Target, adenylate cyclase Cya3 from Roseobacteraceae (possibly a single domain): MGWLEVYADRPAEAFGHFEHAMRLSPLDPMNFNNLVGMASAHQISGGYGASADLFLRALMERPSAFWIHRNLAPALLAAGRIDEAEVSKAALLKAYPDMTIRRYKEAMVFSPQALEGFSVYLRKLGIPEE

Starting nanobody: QVQLVESGGGLVQAGGSLRLSCAASGFTYPPVFGYWYRQAPGKEREWVAAILIIDSVTRYADSVKGRFTISRDNAKNTVYLQMNSLKPEDTAVYYCNVRALSRSAVSRSYWGQGTQVTVSA

The site is mostly helical. On the target, L54, L56, L59, M60, P63, F66, V87, A90 and A91 offer nonpolar surface, interspersed with acidic D53, D83, E84 and E86, basic R57 and R81, and H69. All structures and outcomes here are computed predictions, plausible but untested by experiment. Numbering runs sequentially along each chain, with no antibody scheme. Each design is compared with the parent sequence, meaning the best one so far.

P30D, in the binder's CDR1, ranks better and is carried forward. The proline only grazes target M60, whereas the aspartate packs against it and forms a salt bridge with target R57. Binder Y29 loses its contacts with both, while the backbone of binder S102 gains a hydrogen bond to R57. Pairing the arginine with an opposite charge probably outweighs the lost packing.

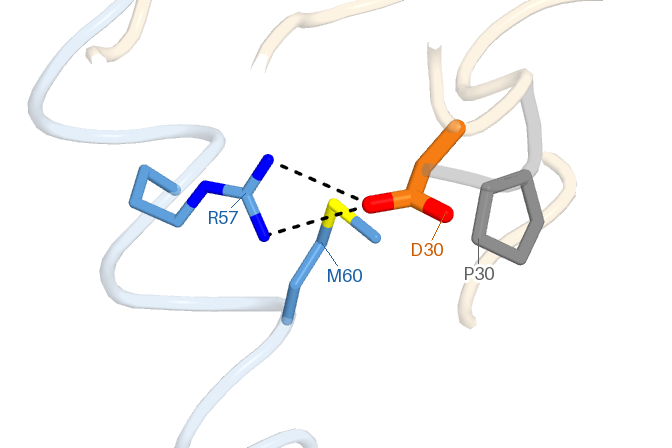
P30D beside target R57 and M60, with the old side chain gray, the new one orange and target residues blue. These views use one predicted model apiece and draw its polar contacts as dashes; only those that persist from model to model count as bonds in the text.

With V57P in CDR2 and R99Y and A105G in CDR3, the design ranks far worse. In the parent sequence, binder V57 rests on target A90 and A91, binder R99 forms a salt bridge with target E84, and binder A105 lies against target L54 and R57. The model cannot place the variant reliably, and the three mutations cannot be judged separately.

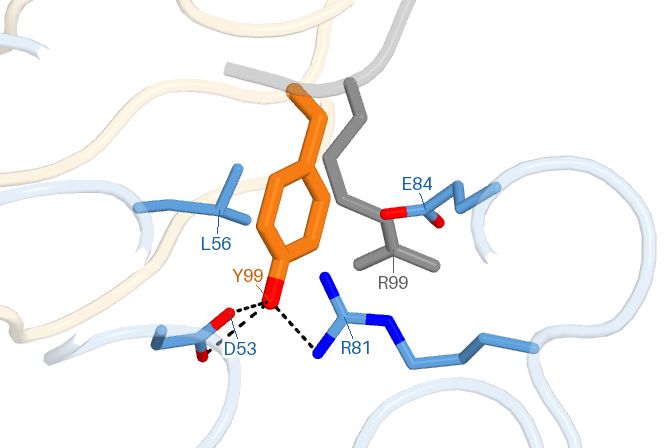
R99Y with target D53, L56, R81 and E84.

L52Y, in CDR2, ranks worse. The leucine lightly brushes target H69, V87 and A91, and the tyrosine packs against all three. Closer contact brings no benefit, and the contacts alone do not say why.

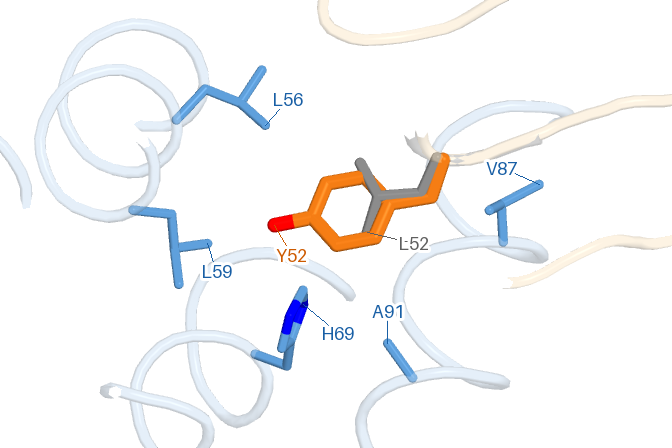
L52Y with target L56, L59, H69, V87 and A91.

The CDR2 mutation I54V leaves the ranking about level, so the parent sequence stays. Valine, one carbon shorter, still reaches target L59 and P63 but gives up M60. That contact appears dispensable.

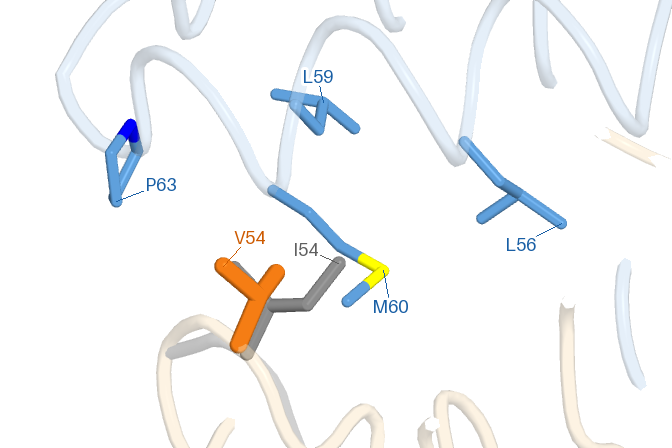
I54V with target L56, L59, M60 and P63.

Combining F33Y in CDR1, R59H in CDR2 and R99N in CDR3 gives a design that ranks far worse. The tyrosine keeps the phenylalanine's contacts with target L56, E84 and V87, and the histidine keeps target E86 and V87 but loses A90. The asparagine only skims target E84, where arginine made a salt bridge, and binder Y35 loses contacts with target D83 and E84. Removing positive charge from this acidic patch is a plausible cause, though no mutation is isolated.

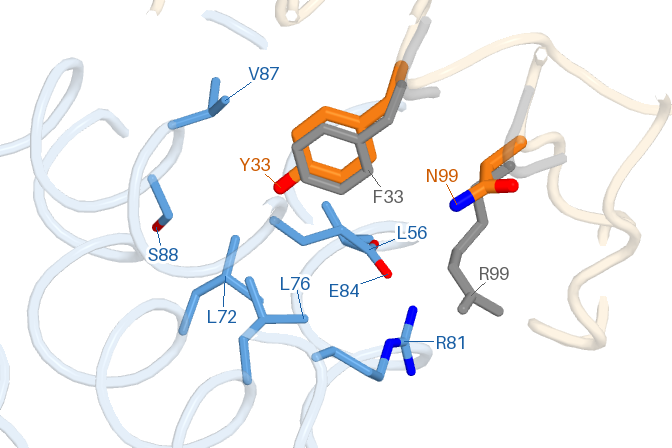
F33Y and R99N with target L56, L72, L76, R81, E84, V87 and S88.

I51V, in CDR2, ranks much like the parent sequence and is not kept. Either side chain is at the fringe of target V87, so shortening it probably matters little. New hydrogen bonds elsewhere, from binder D55 to target H69 and from the binder L101 backbone to target R57, bring no evident gain.

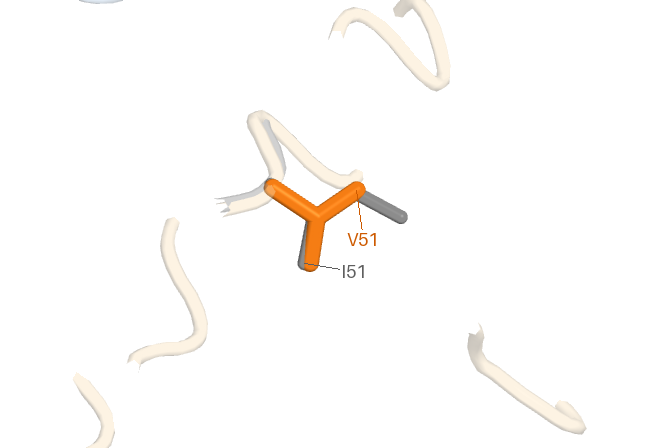
Close-up of I51V, with no target residue near enough to be drawn.

L52N ranks far worse. The asparagine packs on target V87 but no longer approaches H69 or A91. Binder Y35 shifts its hydrogen bond away from the backbone of target E84, and binder S107 loses its backbone bond to target D53. Since tyrosine also falls short, this spot may suit a medium-sized, wholly nonpolar side chain.

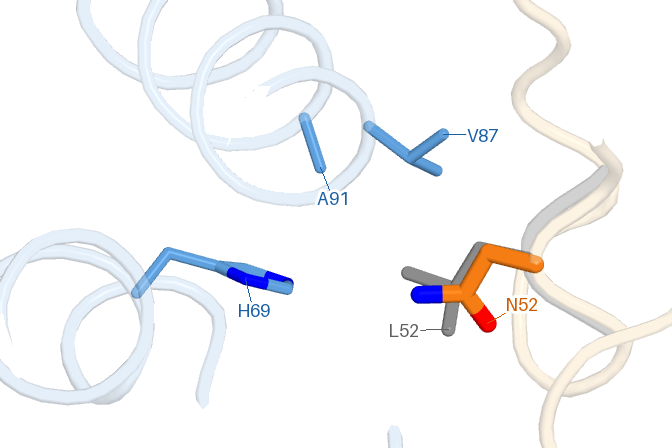
L52N with target H69, V87 and A91.

The design carrying L101R, in CDR3, ranks far worse. The leucine lies across target D53, L56 and R57, while the arginine variant has no dependable binding pose. Although D53 could offer a partner, the new charge would sit by nonpolar L56 and positive R57, a likely mismatch.

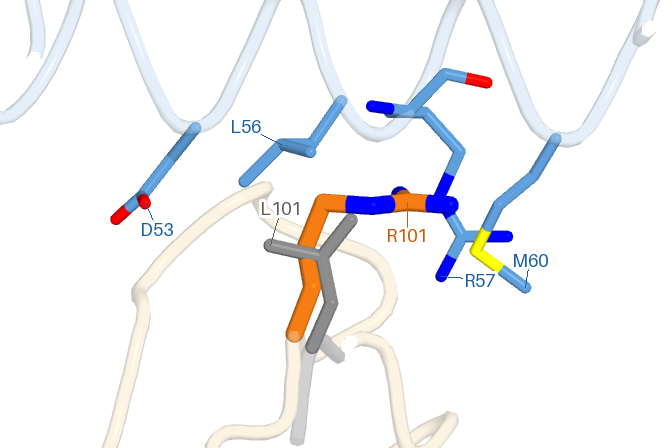
L101R laid onto the earlier design's pose, with target D53, L56, R57 and M60.

F33T ranks far worse. The binder's phenylalanine spans target L56, E84 and V87, linking two helical stretches of the site. With threonine the placement becomes uncertain, presumably because a small polar side chain cannot cover that surface.

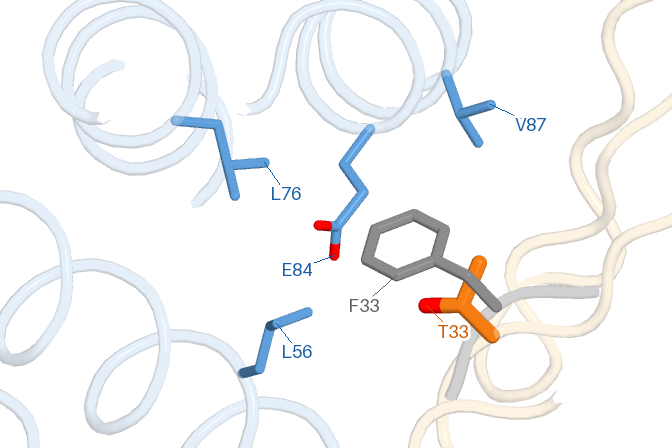
F33T with target L56, L76, E84 and V87.

R59K makes little difference to the ranking and is set aside. The binder's arginine packs along target E86, V87 and A90, and lysine retains only E86. Both put a positive charge near that glutamate, and the arginine's extra packing seems to add little.

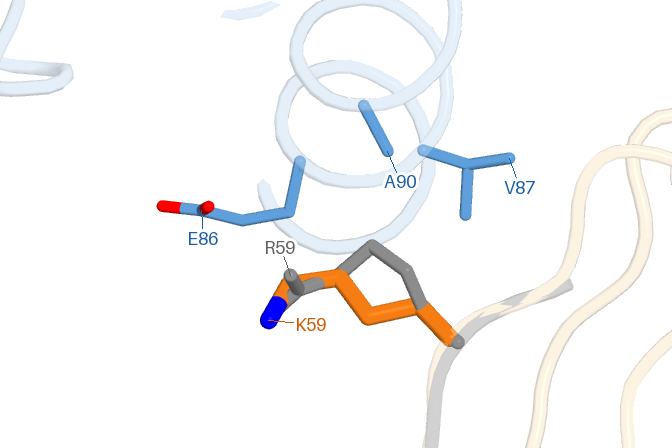
R59K with target E86, V87 and A90.

S107R, in CDR3, ranks better and joins the parent sequence. The serine's hydrogen bonds to target D53 give way to an arginine that packs on target D53 and R81 and reaches a salt bridge with E84. Binder R99 moves away from target R81 and gains a salt bridge with D83, whose backbone now hydrogen-bonds to binder Y35. Fuller pairing of the acidic patch seems to outweigh the like charge of R81 beside the new arginine.

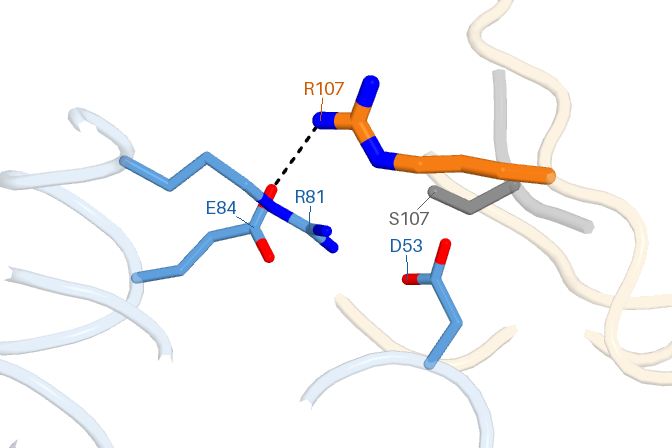
S107R with target D53, R81 and E84.

With F33N, the design ranks far worse. The ring that covered target L56, E84 and V87 is gone, and no trustworthy pose emerges. Asparagine, like threonine, is small and polar, which supports a need for hydrophobic bulk here.

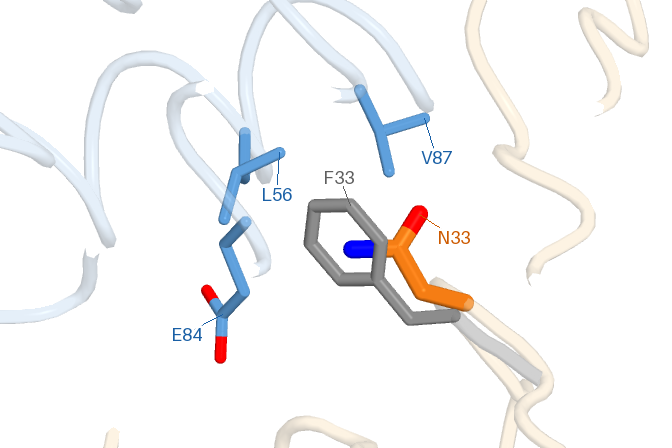
F33N laid onto the earlier design's pose, with target L56, E84 and V87.

Together, F33N, Y35P and V57I rank far worse. Besides losing the phenylalanine, the binder gives up the CDR1 tyrosine that hydrogen-bonds to the backbone of target D83 and E84, and enlarges the valine on target A90 and A91. The pose is again unresolved. F33N does this by itself, so little can be concluded about the other two mutations.

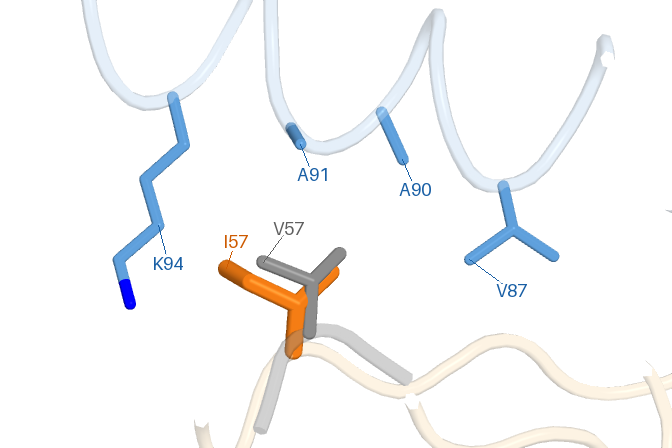
V57I laid onto the earlier design's pose, with target V87, A90, A91 and K94.

L52Y, now in the parent sequence containing R107, ranks worse. Tyrosine again turns glancing contacts with target H69, V87 and A91 into packing, and it drops the leucine's faint contact with target L56. The same result in both backgrounds suggests a local misfit, perhaps of the ring's size or its hydroxyl.

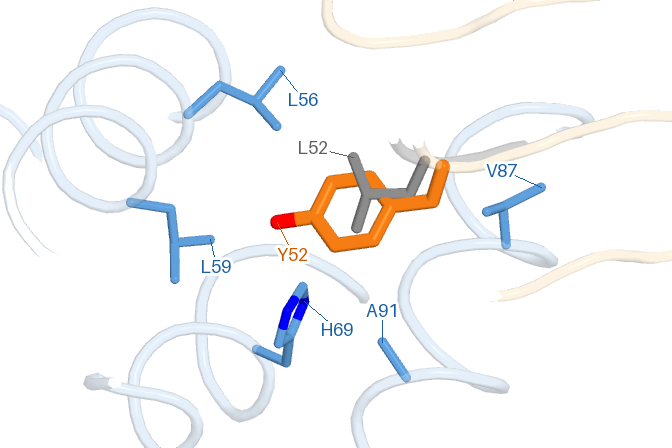
L52Y with target L56, L59, H69, V87 and A91.

R99Q ranks far worse. The binder's arginine forms salt bridges with target D83 and E84, whereas the neutral, shorter glutamine makes no lasting contact. Binder Y35 also loses its backbone hydrogen bonds to that pair. This single mutation suggests that R99 secures the acidic patch, in line with the earlier designs containing R99Y and R99N.

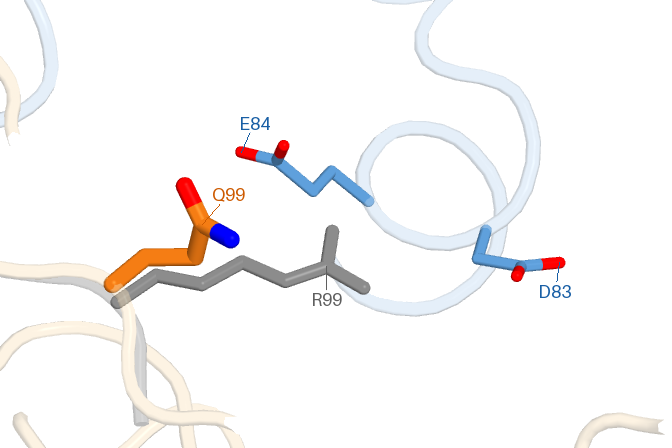
R99Q with target D83 and E84.

A design with D30P, V106G and S109H ranks far worse. Restoring proline removes the aspartate that pairs with target R57, while the two CDR3 positions have no stable target contact in the parent sequence. The variant cannot be placed with confidence. Since the starting design engages the site with P30, the CDR3 mutations may contribute, perhaps by altering the loop's shape.

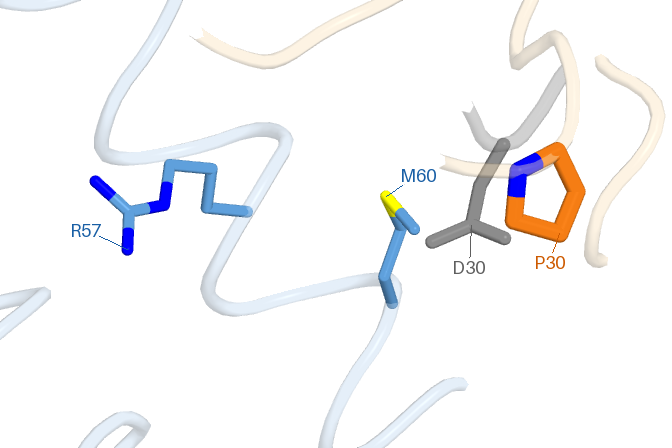
D30P with target R57 and M60.

G34A in CDR1, D55Q in CDR2 and A105Q in CDR3 together rank better, and all three are kept. Binder position 34 has no steady target contact before or after. The aspartate at 55 only grazes target H69, A91 and K94, but glutamine packs on target L59 and F66 and hydrogen-bonds to H69 and the P63 backbone. Binder Q105 keeps target L54 and loses D53. Elsewhere, binder V57 gains target F66, and binder L101 loses target L56 but gains a backbone bond to R57. A longer, neutral side chain at 55 is an appealing explanation, though the credit cannot be divided.

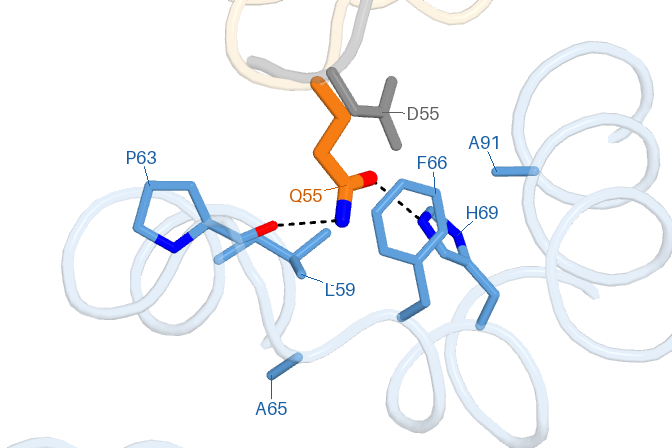
D55Q with target L59, P63, A65, F66, H69 and A91.

The best design overall carries P30D, G34A, D55Q, A105Q and S107R. It ranks far better than the start, and its interface is predicted with confidence.

Final nanobody: QVQLVESGGGLVQAGGSLRLSCAASGFTYDPVFAYWYRQAPGKEREWVAAILIIQSVTRYADSVKGRFTISRDNAKNTVYLQMNSLKPEDTAVYYCNVRALSRSQVRRSYWGQGTQVTVSA

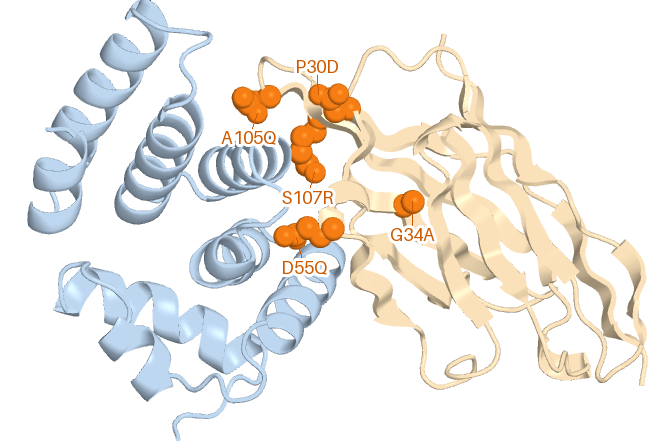
The final complex, with the target pale blue, the binder pale orange and side chains that differ from the start as orange spheres.

For this target, the predictions favor a hydrophobic center flanked by matched charges. Binder F33 supplies a large nonpolar ring over target L56 and V87, with binder V32 and L101 against target M60. The acidic pair, target D83 and E84, is best met by arginines at binder 99 and 107, supported by hydrogen bonds from binder Y35 and framework Y37. Target R57 favors an aspartate at binder 30. Around target L59, P63, F66 and H69, a glutamine at binder 55 supplies both packing and hydrogen bonds, though it is only tested alongside other mutations.

Conservative swaps at binder 51, 54 and 59 are predicted to change little. The predictions argue against small polar residues at binder 33, a neutral residue at 99, arginine at 101, and tyrosine or asparagine in place of the leucine at 52.